# Shaping a minibinder against a DUF4325 protein

The target is a DUF4325 domain-containing protein from Sphingobacteriaceae.

Target sequence: MQEQTIIKVNLSDGDKLSLYKELVQNLDKITALLVGYHFKSRGRVINVSVIESSVEFIKPLMATFMVQYTIGQFNACADVDFTEAATMEMLVDINLEKAEAVITGEYIPEREPDEF

Starting minibinder: HLNNFQLYQKYSGIFNSILDFMQDFMENRETMSVEEGRRIFLKLVGKYNPKAAERFFDKFIEIYEEEENGKIEFHQFMDRSIEPIYEFFRALQ

This is the structural model for those sequences.
């Protein structure tokens, strides 16, 4: 599976610092993207951040970056049973005309469907 | 006033409780009516703002019924369901 979200960005060109700041301003959307990846497994996402040094343009309007976060598992007897450090590489595809960017998470190969 | 991410950080425990409720309701949908799900949700978060809790639940059900009926896919359901949670948190300010 692979999840995407659209963010609004105000960029005049493709420098790393400007993109990083736009990503930080959209951490709510990035968090929502990660929540979708871990919902079915009941992994609860906390402490999301963008690794500033990871922001890299691979084309003039296309970049990659790393998010780091924690996956928590919670039960009825305790607030947190288990936590696990996690990272994900994401792709940013910028459309300056629309003042938008499409953020794409990692492709996670789907297992073969069960018999249903 | 806090932005969505700051609200998420401030209310992360409630955020995760809402996700747990959503998943429990969806997993038990064949035996749990919308009315029963509403009562459970209001017991969970209604003390914070009962009107905002009702608005979230109505939005969640609307979006979930679209997914349940095959009108949208699971990733669209997830993408559309998170903003209503932020709206609930903004009502707590």
């Amino acid at each position: 599976m692979q999840e995407q979200t659209i963010i609004k960005v105000n960029l005049s060109d493709g420098d790393k610092l400007s993109l990083y700041k736009e990503l930080v301003q959209n951490l709510d959307k990035i968090t929502a993207l990660l929540v979708g990846y871990h919902f079915k497994s009941r992994g609860r996402v906390i402490n999301v951040s963008v690794i500033e040094s990871s922001v890299e343009f691979i084309k003039p309007l296309m970049a990659t970056f790393m998010v780091q976060y924690t996956i928590g598992q919670f039960n009825a007897c305790a607030d947190v049973d288990f936590t696990e450090a996690a990272t994900m590489e994401m792709l940013v595809d910028i459309n300056l005309e629309k003042a938008e960017a499409v953020i794409t998470g990692e492709y996670i190969p789907e297992r073969e469907p069960d018999e249903f | 006033h806090l932005n969505n991410f700051q609200l998420y950080q401030k209310y992360s425990g409630i955020f995760n409780s809402i996700l747990d409720f959503m998943q429990d309701f969806m997993e038990n949908r064949e035996t749990m009516s919308v009315e029963e799900g509403r009562r459970i949700f209001l017991k969970l978060v209604g003390k914070y703002n009962p009107k905002a809790a009702e608005r979230f639940f109505d939005k969640f059900i609307e979006i979930y019924e679209e997914e349940e009926n095959g009108k949208i896919e699971f990733h669209q359901f997830m993408d559309r369901s998170i903003e209503p949670i932020y709206e609930f948190f903004r009502a707590l300010q």

Every structure and binding outcome here is a prediction, computed rather than measured.

## The central patch and its flanks

Does the binder swap L19Q leave binding intact? No, it is predicted to impair it severely. In the starting design, our first template, L19 on helix 2 rests against the target's V35, F39 and R44. Glutamine brings a polar amide into this largely greasy patch, which may be why no reliable binding pose emerges.

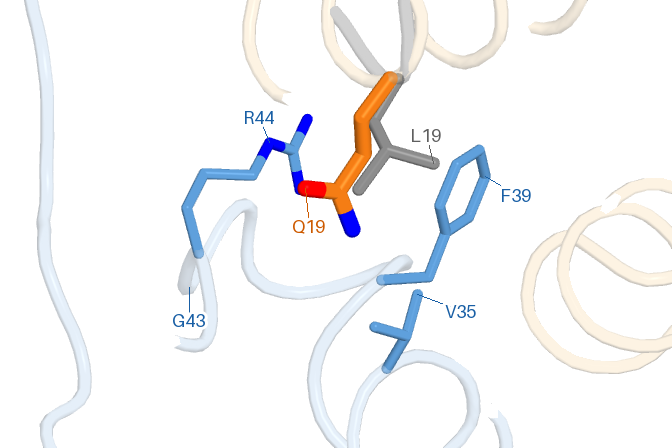
L19Q overlaid on the earlier pose, with the old side chain gray, the new one orange and target V35, F39, G43 and R44 blue. Dashes in these pictures mark polar contacts in a single prediction; the text follows the consensus of the predictions, so the two can differ.

Does binding rise after I82V/F89L? Yes, predicted binding rises, and this becomes the template. On binder helix 5, the smaller valine keeps isoleucine's contact with target A32, while position 89 has no lasting target contact before or after. The contacts do not explain the gain, and neither swap can claim it alone.

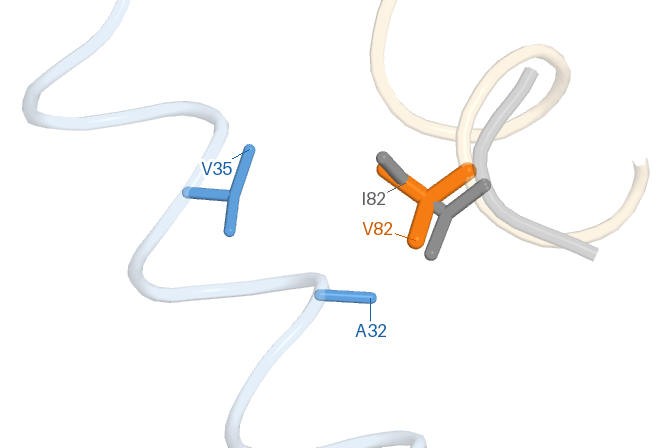
I82V beside target A32 and V35.

Would Y8Q/V82I make the binder worse or better? Worse, by prediction, so the template stays. On binder helix 1, Y8 lies against target T31 and hydrogen-bonds to the backbone of V45 and I46; glutamine keeps only the V45 bond. The restored isoleucine still meets target A32. Either swap could be responsible.

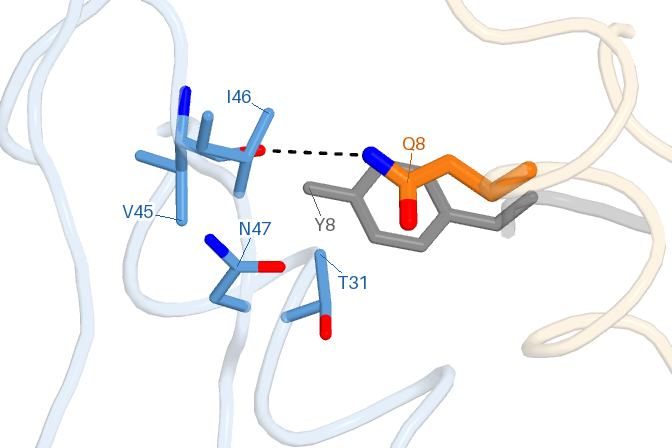
Y8Q near target T31, V45, I46 and N47.

Does F74Y/H75Y give the target a stronger partner than the template? No, a roughly equivalent one in the model, and it is set aside. On binder helix 5, position 74 keeps target K40 but trades F39 for contact with E3 and a hydrogen bond to the G36 backbone. Y75 settles against target E3 and Q4, where histidine only grazed E3. Elsewhere, binder D79 engages target T5 and K29, while binder Q23 loses its bond to target R44. Gains and losses may cancel.

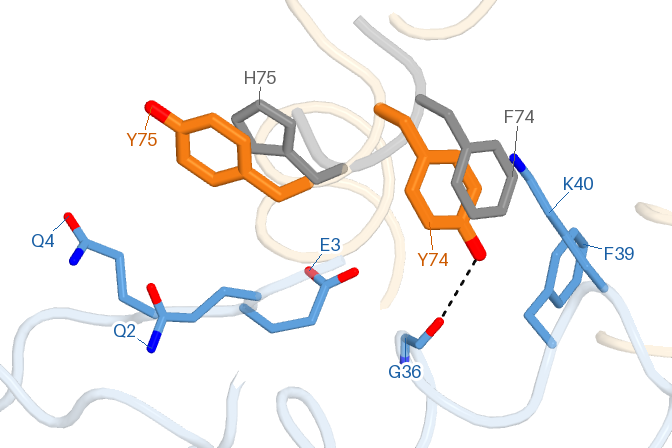
F74Y/H75Y among target E3, Q4, G36, F39 and K40.

Does L19I/D20L hurt binding? Yes, the predicted harm is large, with no convincing pose, and both swaps are dropped. Isoleucine branches nearer the backbone than leucine and may fit poorly against target V35 and F39. Leucine at binder position 20 cannot make aspartate's salt bridge to target R44. This round cannot separate shape from charge.

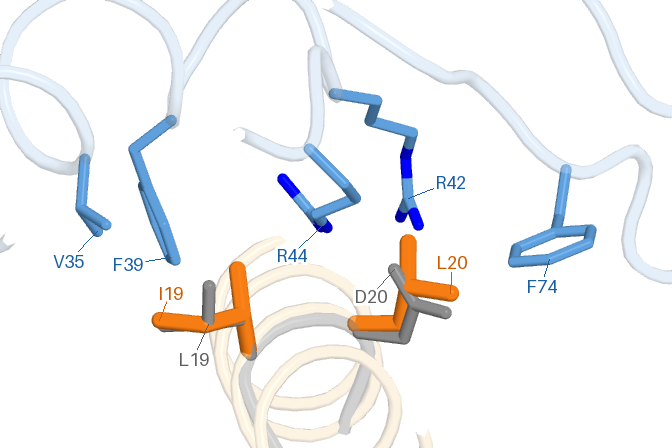
L19I/D20L overlaid on the earlier pose, near target V35, F39, R42 and R44.

Does Y8E/E67Y leave binding intact? No, modelled binding is badly impaired, and the template stands. Glutamate only brushes target T31 and V45, giving up tyrosine's packing and backbone hydrogen bonds. Binder F5 and Y86 also lose interactions with target D28, and binder F15 with target V35, although binder D79 gains target T5 and K29. Position 67, on binder helix 4, makes no steady contact either way, so Y8E is the likelier cause.

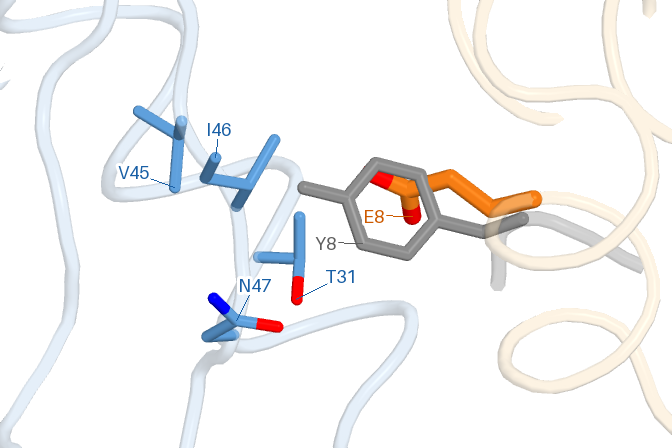
Y8E near target T31, V45, I46 and N47.

Does binding rise with L19F? No, it is predicted to fall steeply, and the binder can no longer be placed with confidence. Phenylalanine is hydrophobic, so greasiness alone seems insufficient. Its ring is probably too bulky for the space leucine fills between target V35, F39 and R44, and L19 stays.

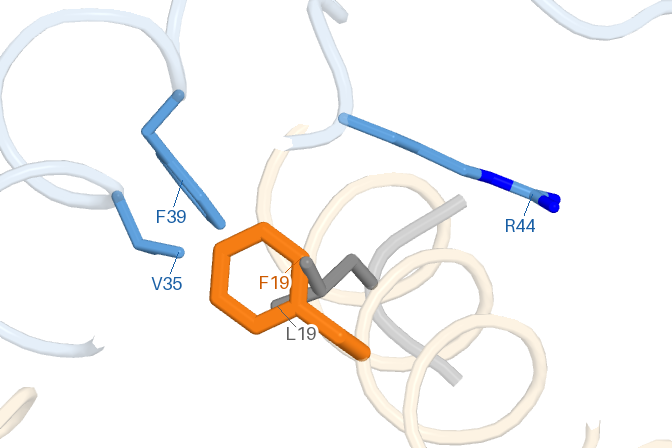
L19F beside target V35, F39 and R44.

## Binder helices 5 and 2, around target F39

Would P84A make for worse binding or better? Better, the model says, and this is the new template. Neither residue holds a contact with the target, but proline disrupts helical hydrogen bonding, whereas alanine suits a helix. Binder helix 5 may therefore sit more comfortably: its F74 now reaches target G36, and its H75 bonds to the backbone of target Q4. Binder Q23 also gains packing against target K40.

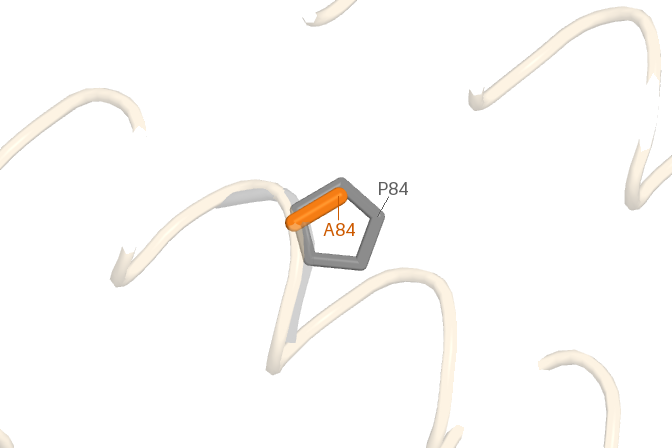
P84A, with no target residue near enough to draw.

Does M22N offer the target a stronger partner? No, a far weaker one is predicted, with no dependable pose. M22, on binder helix 2, lays its flexible, nonpolar chain against target F39. Asparagine is shorter and polar, and presumably cannot cover that ring, so methionine stays.

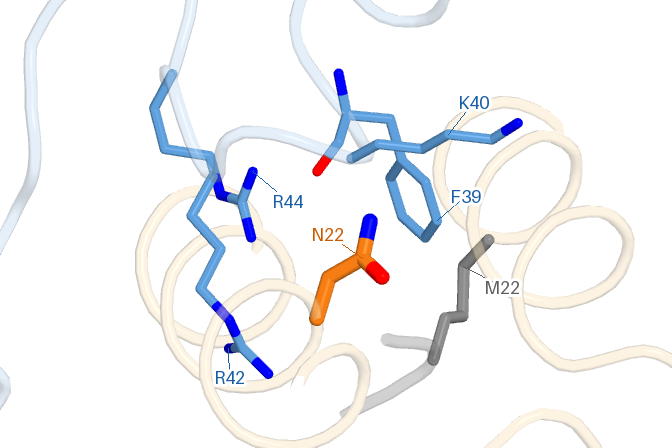
M22N overlaid on the earlier pose, near target F39, K40, R42 and R44.

Does M22Q/Q23P hurt binding? Yes, computed binding suffers heavily, and the pair is discarded with no credible pose. Besides M22's contact with target F39, much is at stake: binder Q23 hydrogen-bonds to the backbone of target F39 and K40 and nestles against both, as well as R42. Proline cannot donate those bonds and may bend helix 2, though either swap could do the damage.

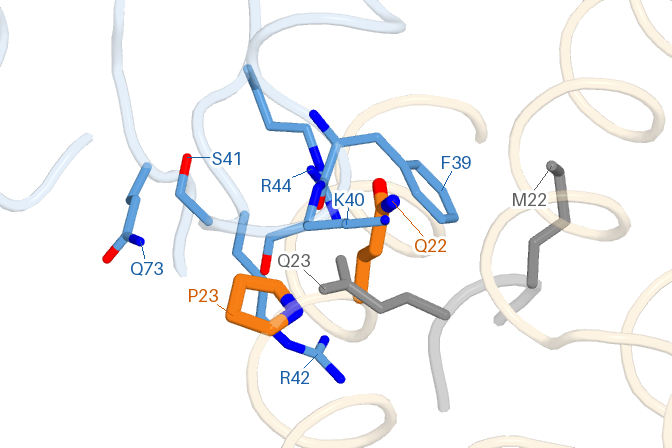
M22Q/Q23P overlaid on the earlier pose, near target F39, K40, S41, R42 and R44.

Does binding survive F74L/V82Y intact? No, it is greatly impaired in the prediction, and the template is unchanged. Binder F74 spans target G36, F39 and K40, while binder V82 sits against target A32. Leucine may cover too little, or tyrosine may crowd the target helix; without a trustworthy pose, both remain guesses.

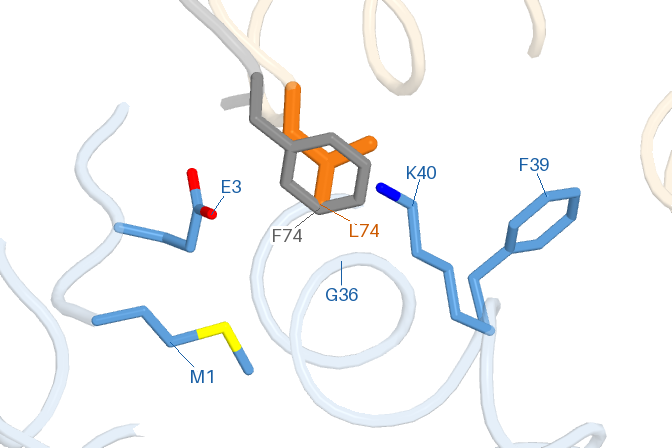
F74L among target M1, E3, G36, F39 and K40.

## The charged edges and neighboring contacts

Does binding rise after N4E/F5W? No, it is computed to fall sharply, and neither swap is kept. On binder helix 1, N4 hydrogen-bonds to target D28, whereas glutamate sets a negative charge beside that acid. Tryptophan keeps F5's contacts with target L27 and V48 but loses D28. Repulsion is a plausible contributor, even though binder E83 is no longer close to that same aspartate.

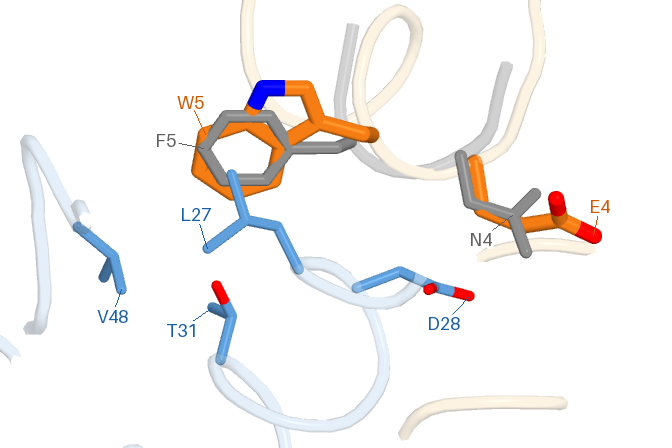
N4E/F5W near target L27, D28, T31 and V48.

Would E27D make the binder worse or better? Neither, as far as the prediction goes, so E27 stays. The shorter acid on binder helix 2 still forms a salt bridge with target R42, suggesting that charge matters more than reach here. Binder Q23 loses its hold on target K40 at little apparent cost.

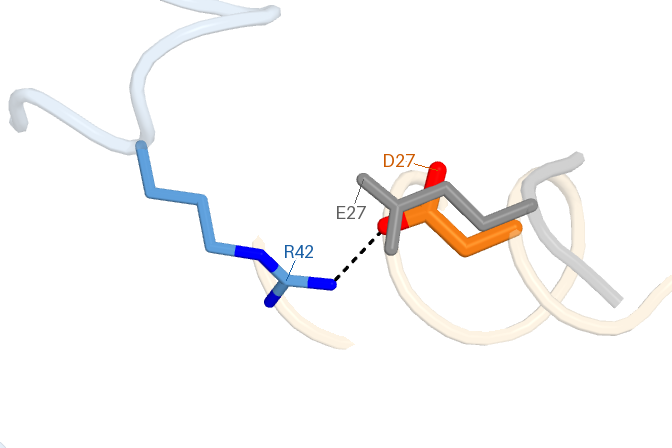
E27D beside target R42.

Does F15W give the target a stronger partner? No, the modelled partner is about equivalent, and the template keeps F15. On binder helix 2, phenylalanine leans on target V35, while tryptophan merely skims T31 and V35. Binder F74 loses target G36, and binder H75 its bond to target Q4. The larger ring seems tolerated without adding anything.

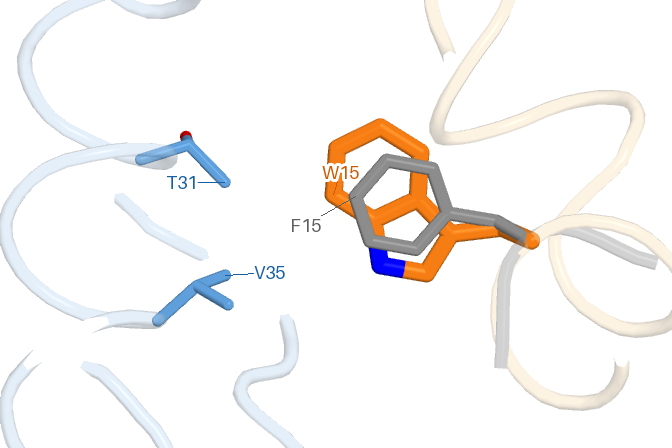
F15W near target T31 and V35.

Does Q23Y/D79Q hurt binding? Yes, the expected loss is large, no reliable pose remains, and the template holds. Tyrosine is unlikely to reproduce binder Q23's bonds to the backbone of target F39 and K40. On binder helix 5, D79 hydrogen-bonds to target T5 and forms a salt bridge with K29, which neutral glutamine cannot do. Either loss could matter.

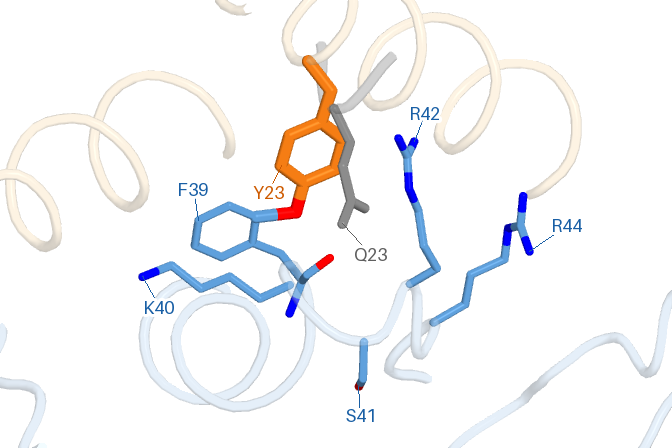
Q23Y among target F39, K40, S41, R42 and R44.

Does Y8Q/E67Y leave binding intact? Yes, and it is predicted to improve it, making this the template. Glutamine keeps the bond to the backbone of target V45 but gives up tyrosine's contact with T31, and binder position 67 still has no steady partner on the target. The contacts do not explain the gain. Each swap appeared earlier in a losing pair on an older template, so a pair's result need not hold for its members.

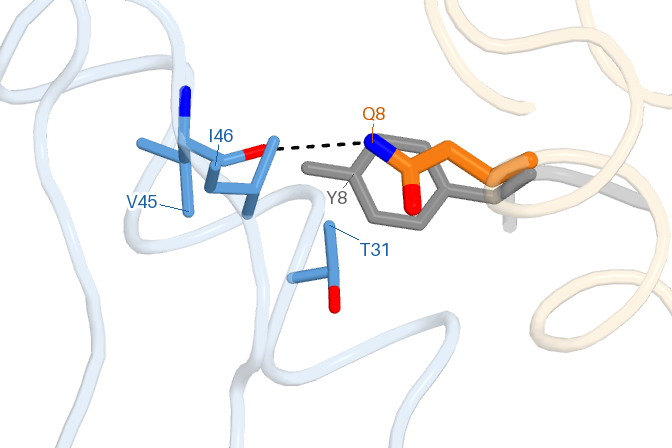
Y8Q near target T31, V45 and I46.

## The whole interface

The best design carries Y8Q/E67Y/I82V/P84A/F89L and is predicted to bind far better than the start.

Final sequence: HLNNFQLQQKYSGIFNSILDFMQDFMENRETMSVEEGRRIFLKLVGKYNPKAAERFFDKFIEIYEEYENGKIEFHQFMDRSVEAIYEFLRALQ

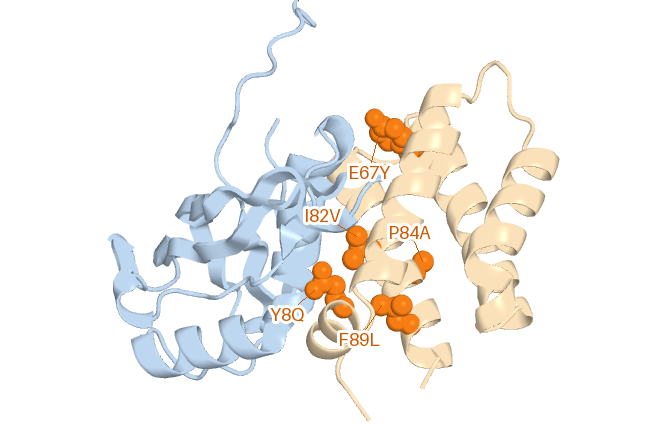
The final complex, with the target pale blue, the binder pale orange and side chains that differ from the start as orange spheres.

What does this target want? The predictions favor a hydrophobic cover over its A32, V35, G36 and F39, supplied by binder F15, L19, M22, M26, F74, M78 and V82. The clearest evidence is for leucine at 19 and methionine at 22, where single swaps are very costly.

Around that core, the favored designs keep binder acids at 20, 24, 27 and 79 facing target R44, R42 and K29. Binder amides at 4, 8 and 23 hydrogen-bond to target D28 or the target backbone, and aromatic F5 and Y86 lie against that same aspartate. Away from direct contact, alanine is preferred to proline at binder position 84.

The predictions argue against polar swaps at binder positions 19 and 22 and a bulky ring at 19. Less certainly, since the swaps came in pairs, they also discourage acids at 4 or 8, replacing Q23, and a large side chain at 82.